The target is a bacterial N-acetyltransferase.

Target sequence: MIQFVMELENKRVVAYDHQKVIGEVTFSPSPTLWIADHTEVDPSYKGQRIGNQMVQKLVEEARKEGVKILPLCPFAAAEFKKNPSYGDVLK

Starting binder, an 87-residue minibinder: QLLKKEKFERLMSKGAKEIKKLKKKLKDRGVFLMINYETATIYYLDKEEDEVYEFTFDSEEFLKRFIKNSENELVEFLEEEVKKQQQ

All structures and outcomes here were computed, and none was measured in an experiment.

## Candidate 1: Lys23Leu, Lys27Tyr, Phe32Leu

The predicted call for Lys23Leu, Lys27Tyr and Phe32Leu was a loss against the starting design, our first reference. The binder no longer settled into a reliable pose. Its Lys27, on the first helix, had formed a salt bridge with target Asp37, which tyrosine cannot do. Phe32, on the first strand, had rested against target Ser28, Ile35, Asp37 and Leu72, while Lys23 had no lasting contact. Losing the charge or the ring could have been responsible.

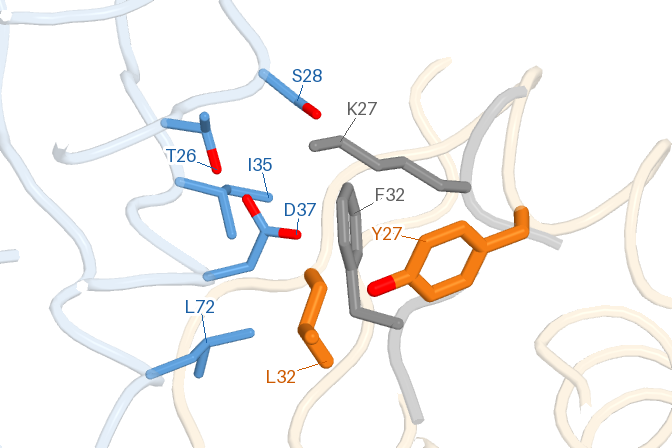
Lys27Tyr and Phe32Leu laid onto the earlier pose near target Ile35, Asp37 and Leu72, with old side chains gray, new ones orange and target residues blue. The close-ups each come from a single predicted structure, whose polar contacts are dashed; the text follows the consensus of the predictions, so the two can differ.

## Candidate 2: Phe32Met, Tyr43Trp, Asp50Thr

After Phe32Met, Tyr43Trp and Asp50Thr, predicted affinity fell below the reference, with no dependable pose. All three of the binder's strands were affected. The first lost its phenyl ring, the second gained bulk where Tyr43 had met target Leu72, and the third lost the carboxylate at a position hydrogen-bonded to target Ser30 and Thr32.

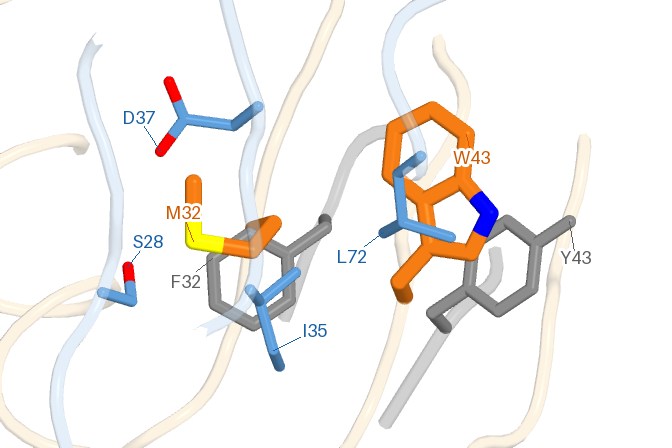
Phe32Met and Tyr43Trp with target Ser28, Ile35, Asp37 and Leu72.

## Candidate 3: Phe32Tyr, Met34Arg, Glu49Asp

Under Phe32Tyr, Met34Arg and Glu49Asp, the modelled interaction was about unchanged. Tyr32 stayed against target Ile35 and Leu72 and hydrogen-bonded to Ser28. Arg34 only grazed the area around target Leu72, where methionine had packed, and loop position 49 remained out of steady contact.

The pose shifted, moving binder Tyr43 from target Leu72 to Leu70 and breaking binder Asp50's hydrogen bonds. Gains and losses may have cancelled, and the reference stayed.

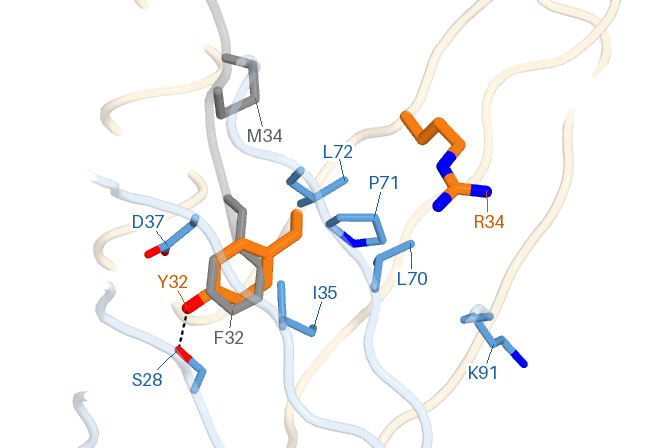
Phe32Tyr and Met34Arg with target Ser28, Ile35, Leu70 and Leu72.

## Candidate 4: Lys27Arg, Tyr43Lys, Asp50Tyr

The Lys27Arg, Tyr43Lys and Asp50Tyr swaps hurt predicted binding and left the pose uncertain. Arginine kept the charge suited to target Asp37. However, lysine replaced the ring beside target Leu72, and a bulky tyrosine replaced the small partner of target Ser30 and Thr32. Those two seemed the likelier causes, though neither was tested alone.

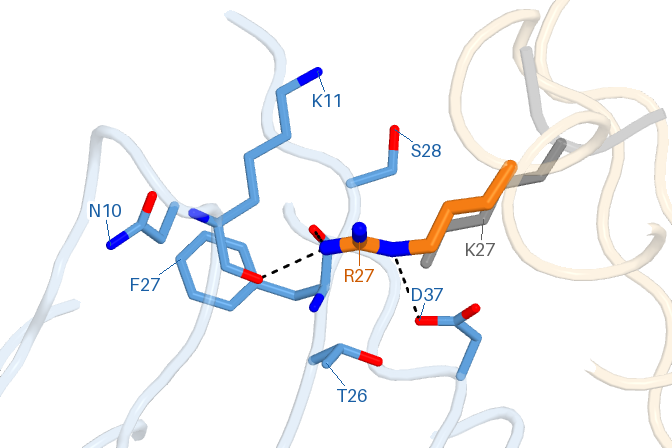
Lys27Arg with target Thr26, Ser28 and Asp37.

## Candidate 5: Gly30Asn, Met34Lys, Leu45Gln

With Gly30Asn, Met34Lys and Leu45Gln, the computed bond with the target was stronger than in the reference. Leu45, on the binder's second strand, had simply leaned on target Ile35. Glutamine kept that contact and hydrogen-bonded to both the side chain and backbone of target Ser28, a good match for a patch that is partly greasy and partly polar. Lys34 lay against target Leu72 as methionine had, and Asn30, in a loop, just brushed target Ser28.

Elsewhere, binder Tyr43 added target Leu70 as binder Val52 left it. Binder Lys47 hydrogen-bonded to Ser28, despite coming near the target's like-charged Lys11. The new hydrogen bonds plausibly helped, but the credit belonged to the trio, which became the reference.

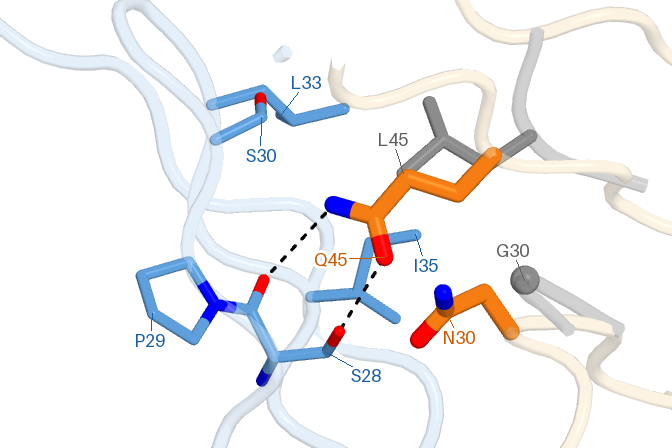
Leu45Gln and Gly30Asn with target Ser28, Pro29, Ser30 and Ile35.

## Candidate 6: Phe32His, Lys34Arg, Asp50Arg

For Phe32His, Lys34Arg and Asp50Arg, the prediction was a loss. His32 kept most of phenylalanine's contacts but let go of target Ser28, and Arg34 merely skimmed target Leu72. Arg50 gave up aspartate's hydrogen bonds to target Ser30 and Thr32.

The pose moved, and binder Gln45 traded its bonds to target Ser28 for one to the Pro29 backbone. A new salt bridge from binder Glu54 to target Lys91 apparently could not compensate.

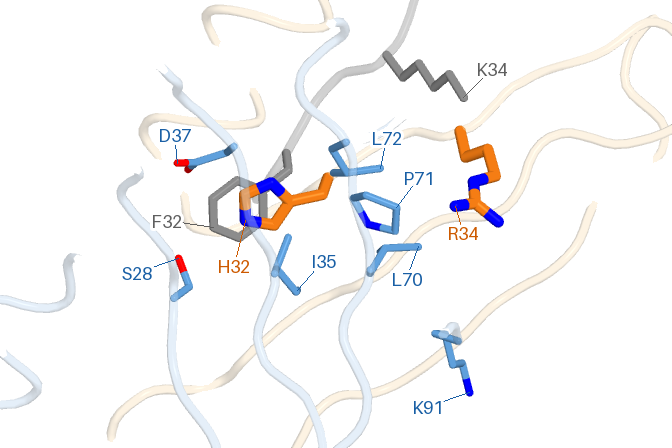
Phe32His and Lys34Arg with target Ser28, Ile35, Asp37 and Leu72.

## Candidate 7: Phe32Ile

After Phe32Ile alone, expected affinity dropped far below the reference, and no convincing pose emerged. Isoleucine is hydrophobic too, so greasiness was evidently not enough. The flat ring probably spanned the target surface from Ser28 and Asp37 to Ile35 and Leu72 in a way a short, branched side chain could not.

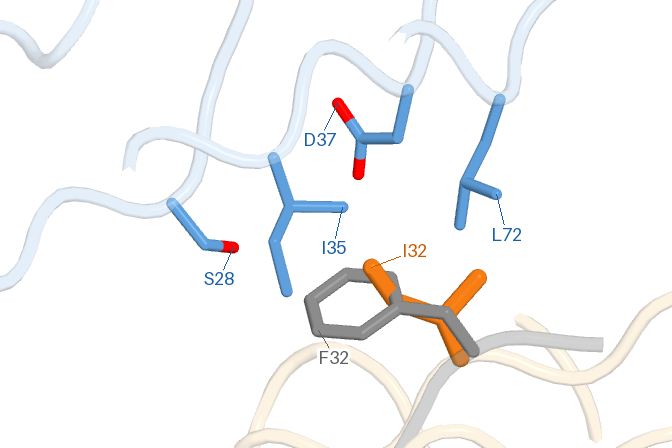
Phe32Ile with target Ser28, Ile35, Asp37 and Leu72.

## Candidate 8: Val52Leu

Under Val52Leu, the predicted interaction was favoured. In the reference, this third-strand valine sat against target Leu33, and leucine kept the same partner. Its extra carbon and longer reach may have made a snugger hydrophobic fit, although no new contact appeared to confirm that. The swap was carried forward.

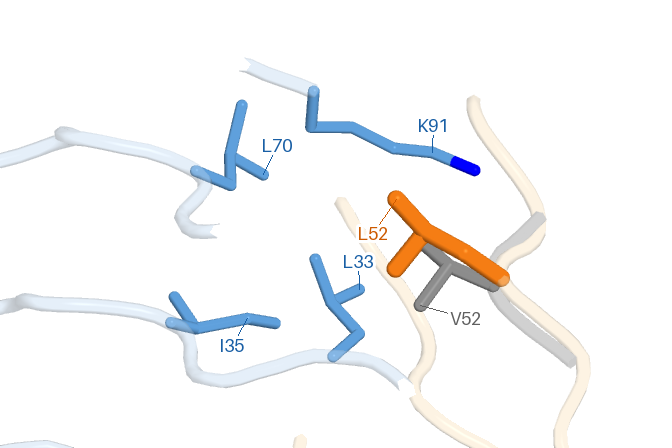
Val52Leu with target Leu33, Ile35 and Leu70.

## Candidate 9: Lys27Arg, Asn30Tyr, Gln45Phe

Together, Lys27Arg, Asn30Tyr and Gln45Phe badly hurt modelled binding, leaving no trustworthy pose. Phenylalanine could not supply the binder's Gln45 hydrogen bonds to target Ser28, and tyrosine added bulk where Asn30 had lightly touched that same serine. Arginine again preserved the charge facing target Asp37, but its own effect remained unknown.

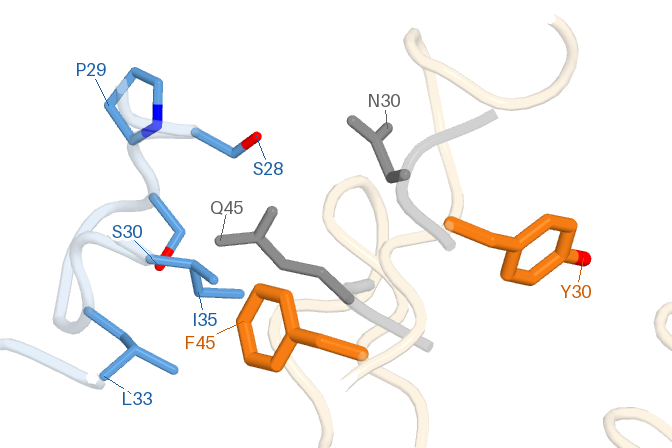
Gln45Phe and Asn30Tyr with target Ser28, Ser30 and Ile35.

## Candidate 10: Lys47Glu

In the Lys47Glu variant, the predicted bond was far weaker than in the reference, and the binder could not be placed reliably. This loop lysine sat near target Lys11, so reversing its charge might have looked helpful. Yet it also hydrogen-bonded to target Ser28 and the Pro29 backbone, and lay against that proline. Glutamate cannot donate a hydrogen bond to a backbone carbonyl, and such bonds probably mattered more than the repulsion.

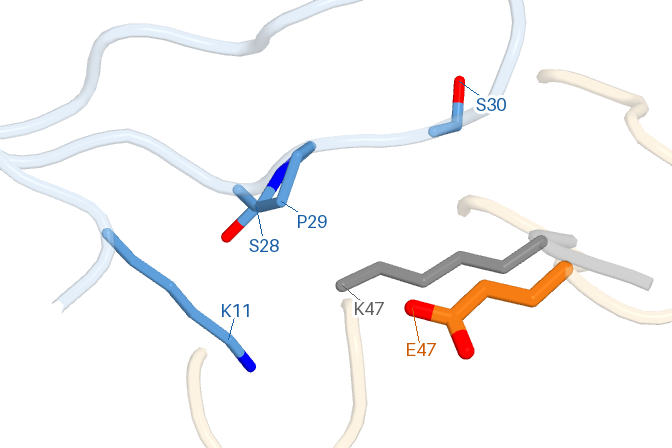
Lys47Glu with target Lys11, Ser28 and Pro29.

## Candidate 11: Lys7Arg, Leu11Ile, Gln45Leu

The computed verdict on Lys7Arg, Leu11Ile and Gln45Leu was a loss. Positions 7 and 11, on the binder's first helix, had no steady target contact before or after. The restored Leu45 touched target Ser30 and Ile35 but could not hydrogen-bond to Ser28. Binder Lys47 also lost its bond to Ser28, and binder Asp50 its bond to the target's Thr32 backbone, suggesting that glutamine had supported a wider polar network.

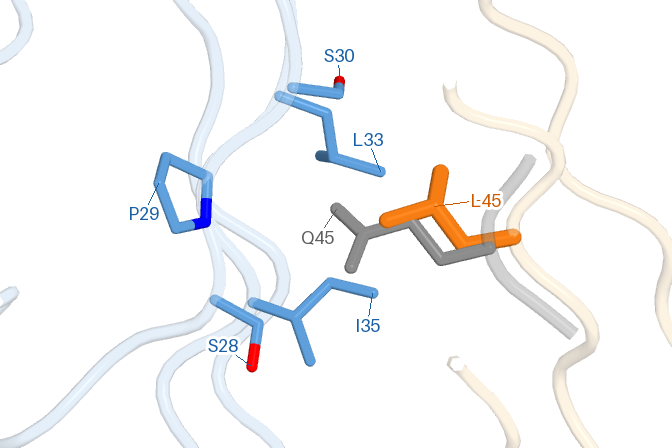
Gln45Leu with target Ser28, Ser30 and Ile35.

## Candidate 12: Phe32Tyr, Tyr43His, Gln45Arg

After Phe32Tyr, Tyr43His and Gln45Arg, predicted affinity was far below the reference, with no settled pose. Histidine offered target Leu70 and Leu72 a smaller, more polar ring, and arginine put a long, charged side chain where glutamine had fitted against target Ser28 and Ile35. Tyr32 had been tolerated in candidate 3, which cast suspicion on the other two, though the background differed.

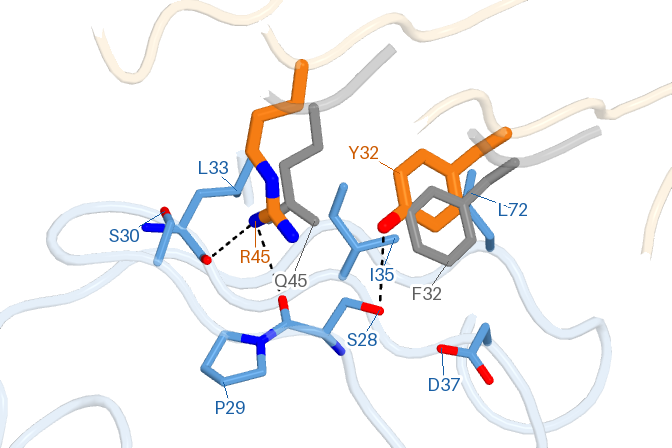
Gln45Arg and Phe32Tyr with target Ser28, Ile35, Asp37 and Leu72.

## Candidate 13: Leu33Val, Ile42Val, Phe66Tyr

Under Leu33Val, Ile42Val and Phe66Tyr, the modelled interaction was favoured. None of these binder positions had been in steady contact, and afterwards only Val33 came faintly against target Leu72, so the contacts did not explain the gain. Two smaller strand residues and a tyrosine on the second helix may have adjusted the binder's own packing. This became the reference.

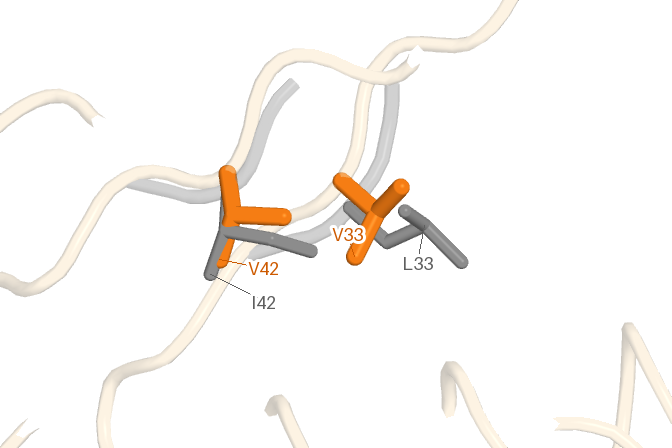
Leu33Val and Ile42Val, with no target residue close enough to draw.

## Candidate 14: Lys21Glu, Ser70Lys, Phe77Tyr

The Lys21Glu, Ser70Lys and Phe77Tyr swaps were roughly neutral for predicted binding. They sat on the binder's first helix, a loop and the third helix, and none made lasting contact with the target before or after. They were not kept.

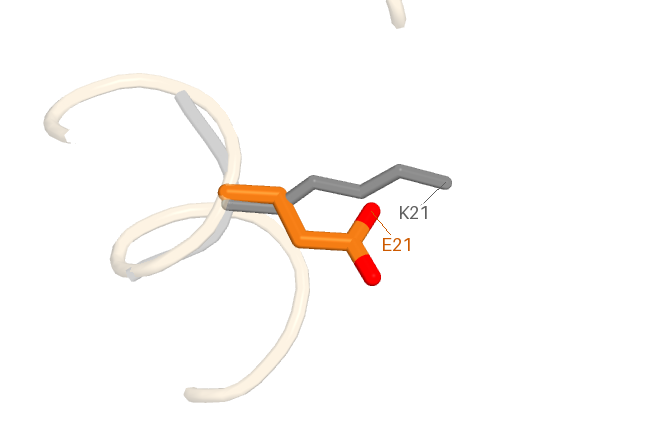
Lys21Glu, with no target residue near enough to show.

## Candidate 15: Phe32Ile

With Phe32Ile, now on the updated reference, the computed bond was far weaker. This time a pose held. Isoleucine reached target Ile35 and Leu72 but missed Ser28 and Asp37, consistent with too small a footprint. Binder Gln45 picked up target Ser30, but Lys34 came off target Leu72 and Lys47 lost its hydrogen bond to target Ser28.

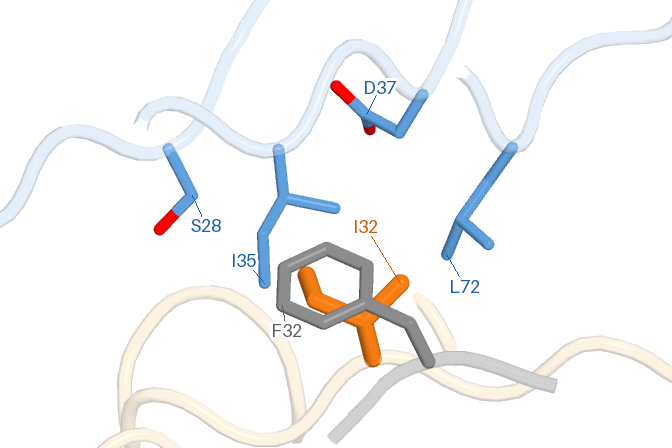
Phe32Ile beside target Ser28, Ile35, Asp37 and Leu72.

## Candidate 16: Phe32Trp

The predicted call for Phe32Trp was a large loss. Tryptophan still covered target Ser28, Ile35 and Leu72, and even hydrogen-bonded to Asp37. But binder Lys34 lost target Leu72, and binder Gln45 lost its packing and backbone hydrogen bond with target Ser28. The bigger ring probably displaced neighbouring contacts worth more than the bond it added.

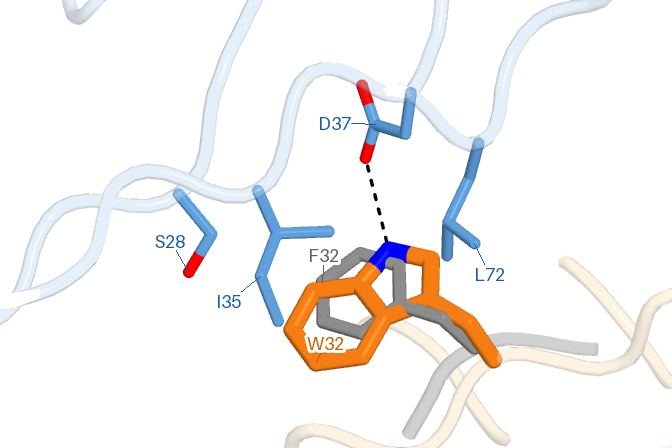
Phe32Trp with target Ser28, Ile35, Asp37 and Leu72.

## What this target wants

The best design was candidate 13, predicted to bind far better than the start, with a confidently modelled interface. It carried Gly30Asn, Leu33Val, Met34Lys, Ile42Val, Leu45Gln, Val52Leu and Phe66Tyr.

Final sequence: QLLKKEKFERLMSKGAKEIKKLKKKLKDRNVFVKINYETATVYYQDKEEDELYEFTFDSEEFLKRYIKNSENELVEFLEEEVKKQQQ

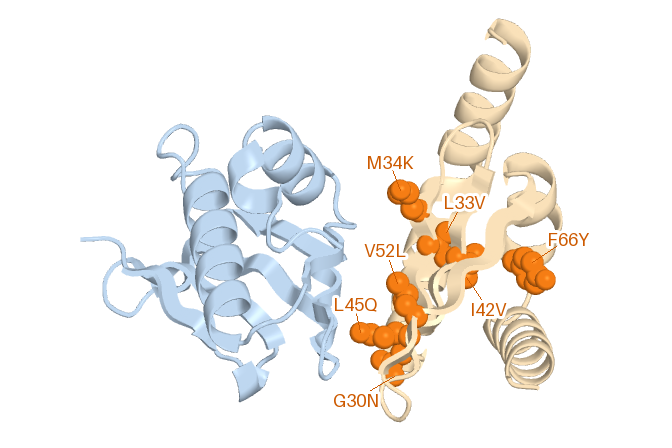
The final complex, with the target pale blue, the binder pale orange and side chains that differ from the start as orange spheres.

The predictions favoured phenylalanine at binder position 32, spanning target Ser28, Ile35, Asp37 and Leu72. Around it, they favoured hydrophobic surface against the target's leucines: Tyr43 on Leu70 and Leu72, the long Lys34 side chain on Leu72, and Leu52 on Leu33.

The target's stretch from Ser28 to Thr32 suited hydrogen-bonding partners, namely the binder's Gln45, Lys47 and Asp50. Binder Lys27 added a salt bridge to target Asp37 and a hydrogen bond to Thr26. The case for Lys27, Lys34, Tyr43 and Asp50 was less direct, since they were only changed in groups.

The clearest things to avoid, by these predictions, were isoleucine or tryptophan at binder position 32 and glutamate at 47. Candidates that replaced Gln45 with a hydrophobic residue or arginine also fared worse, so the predictions favoured keeping a neutral hydrogen-bonding side chain against target Ser28.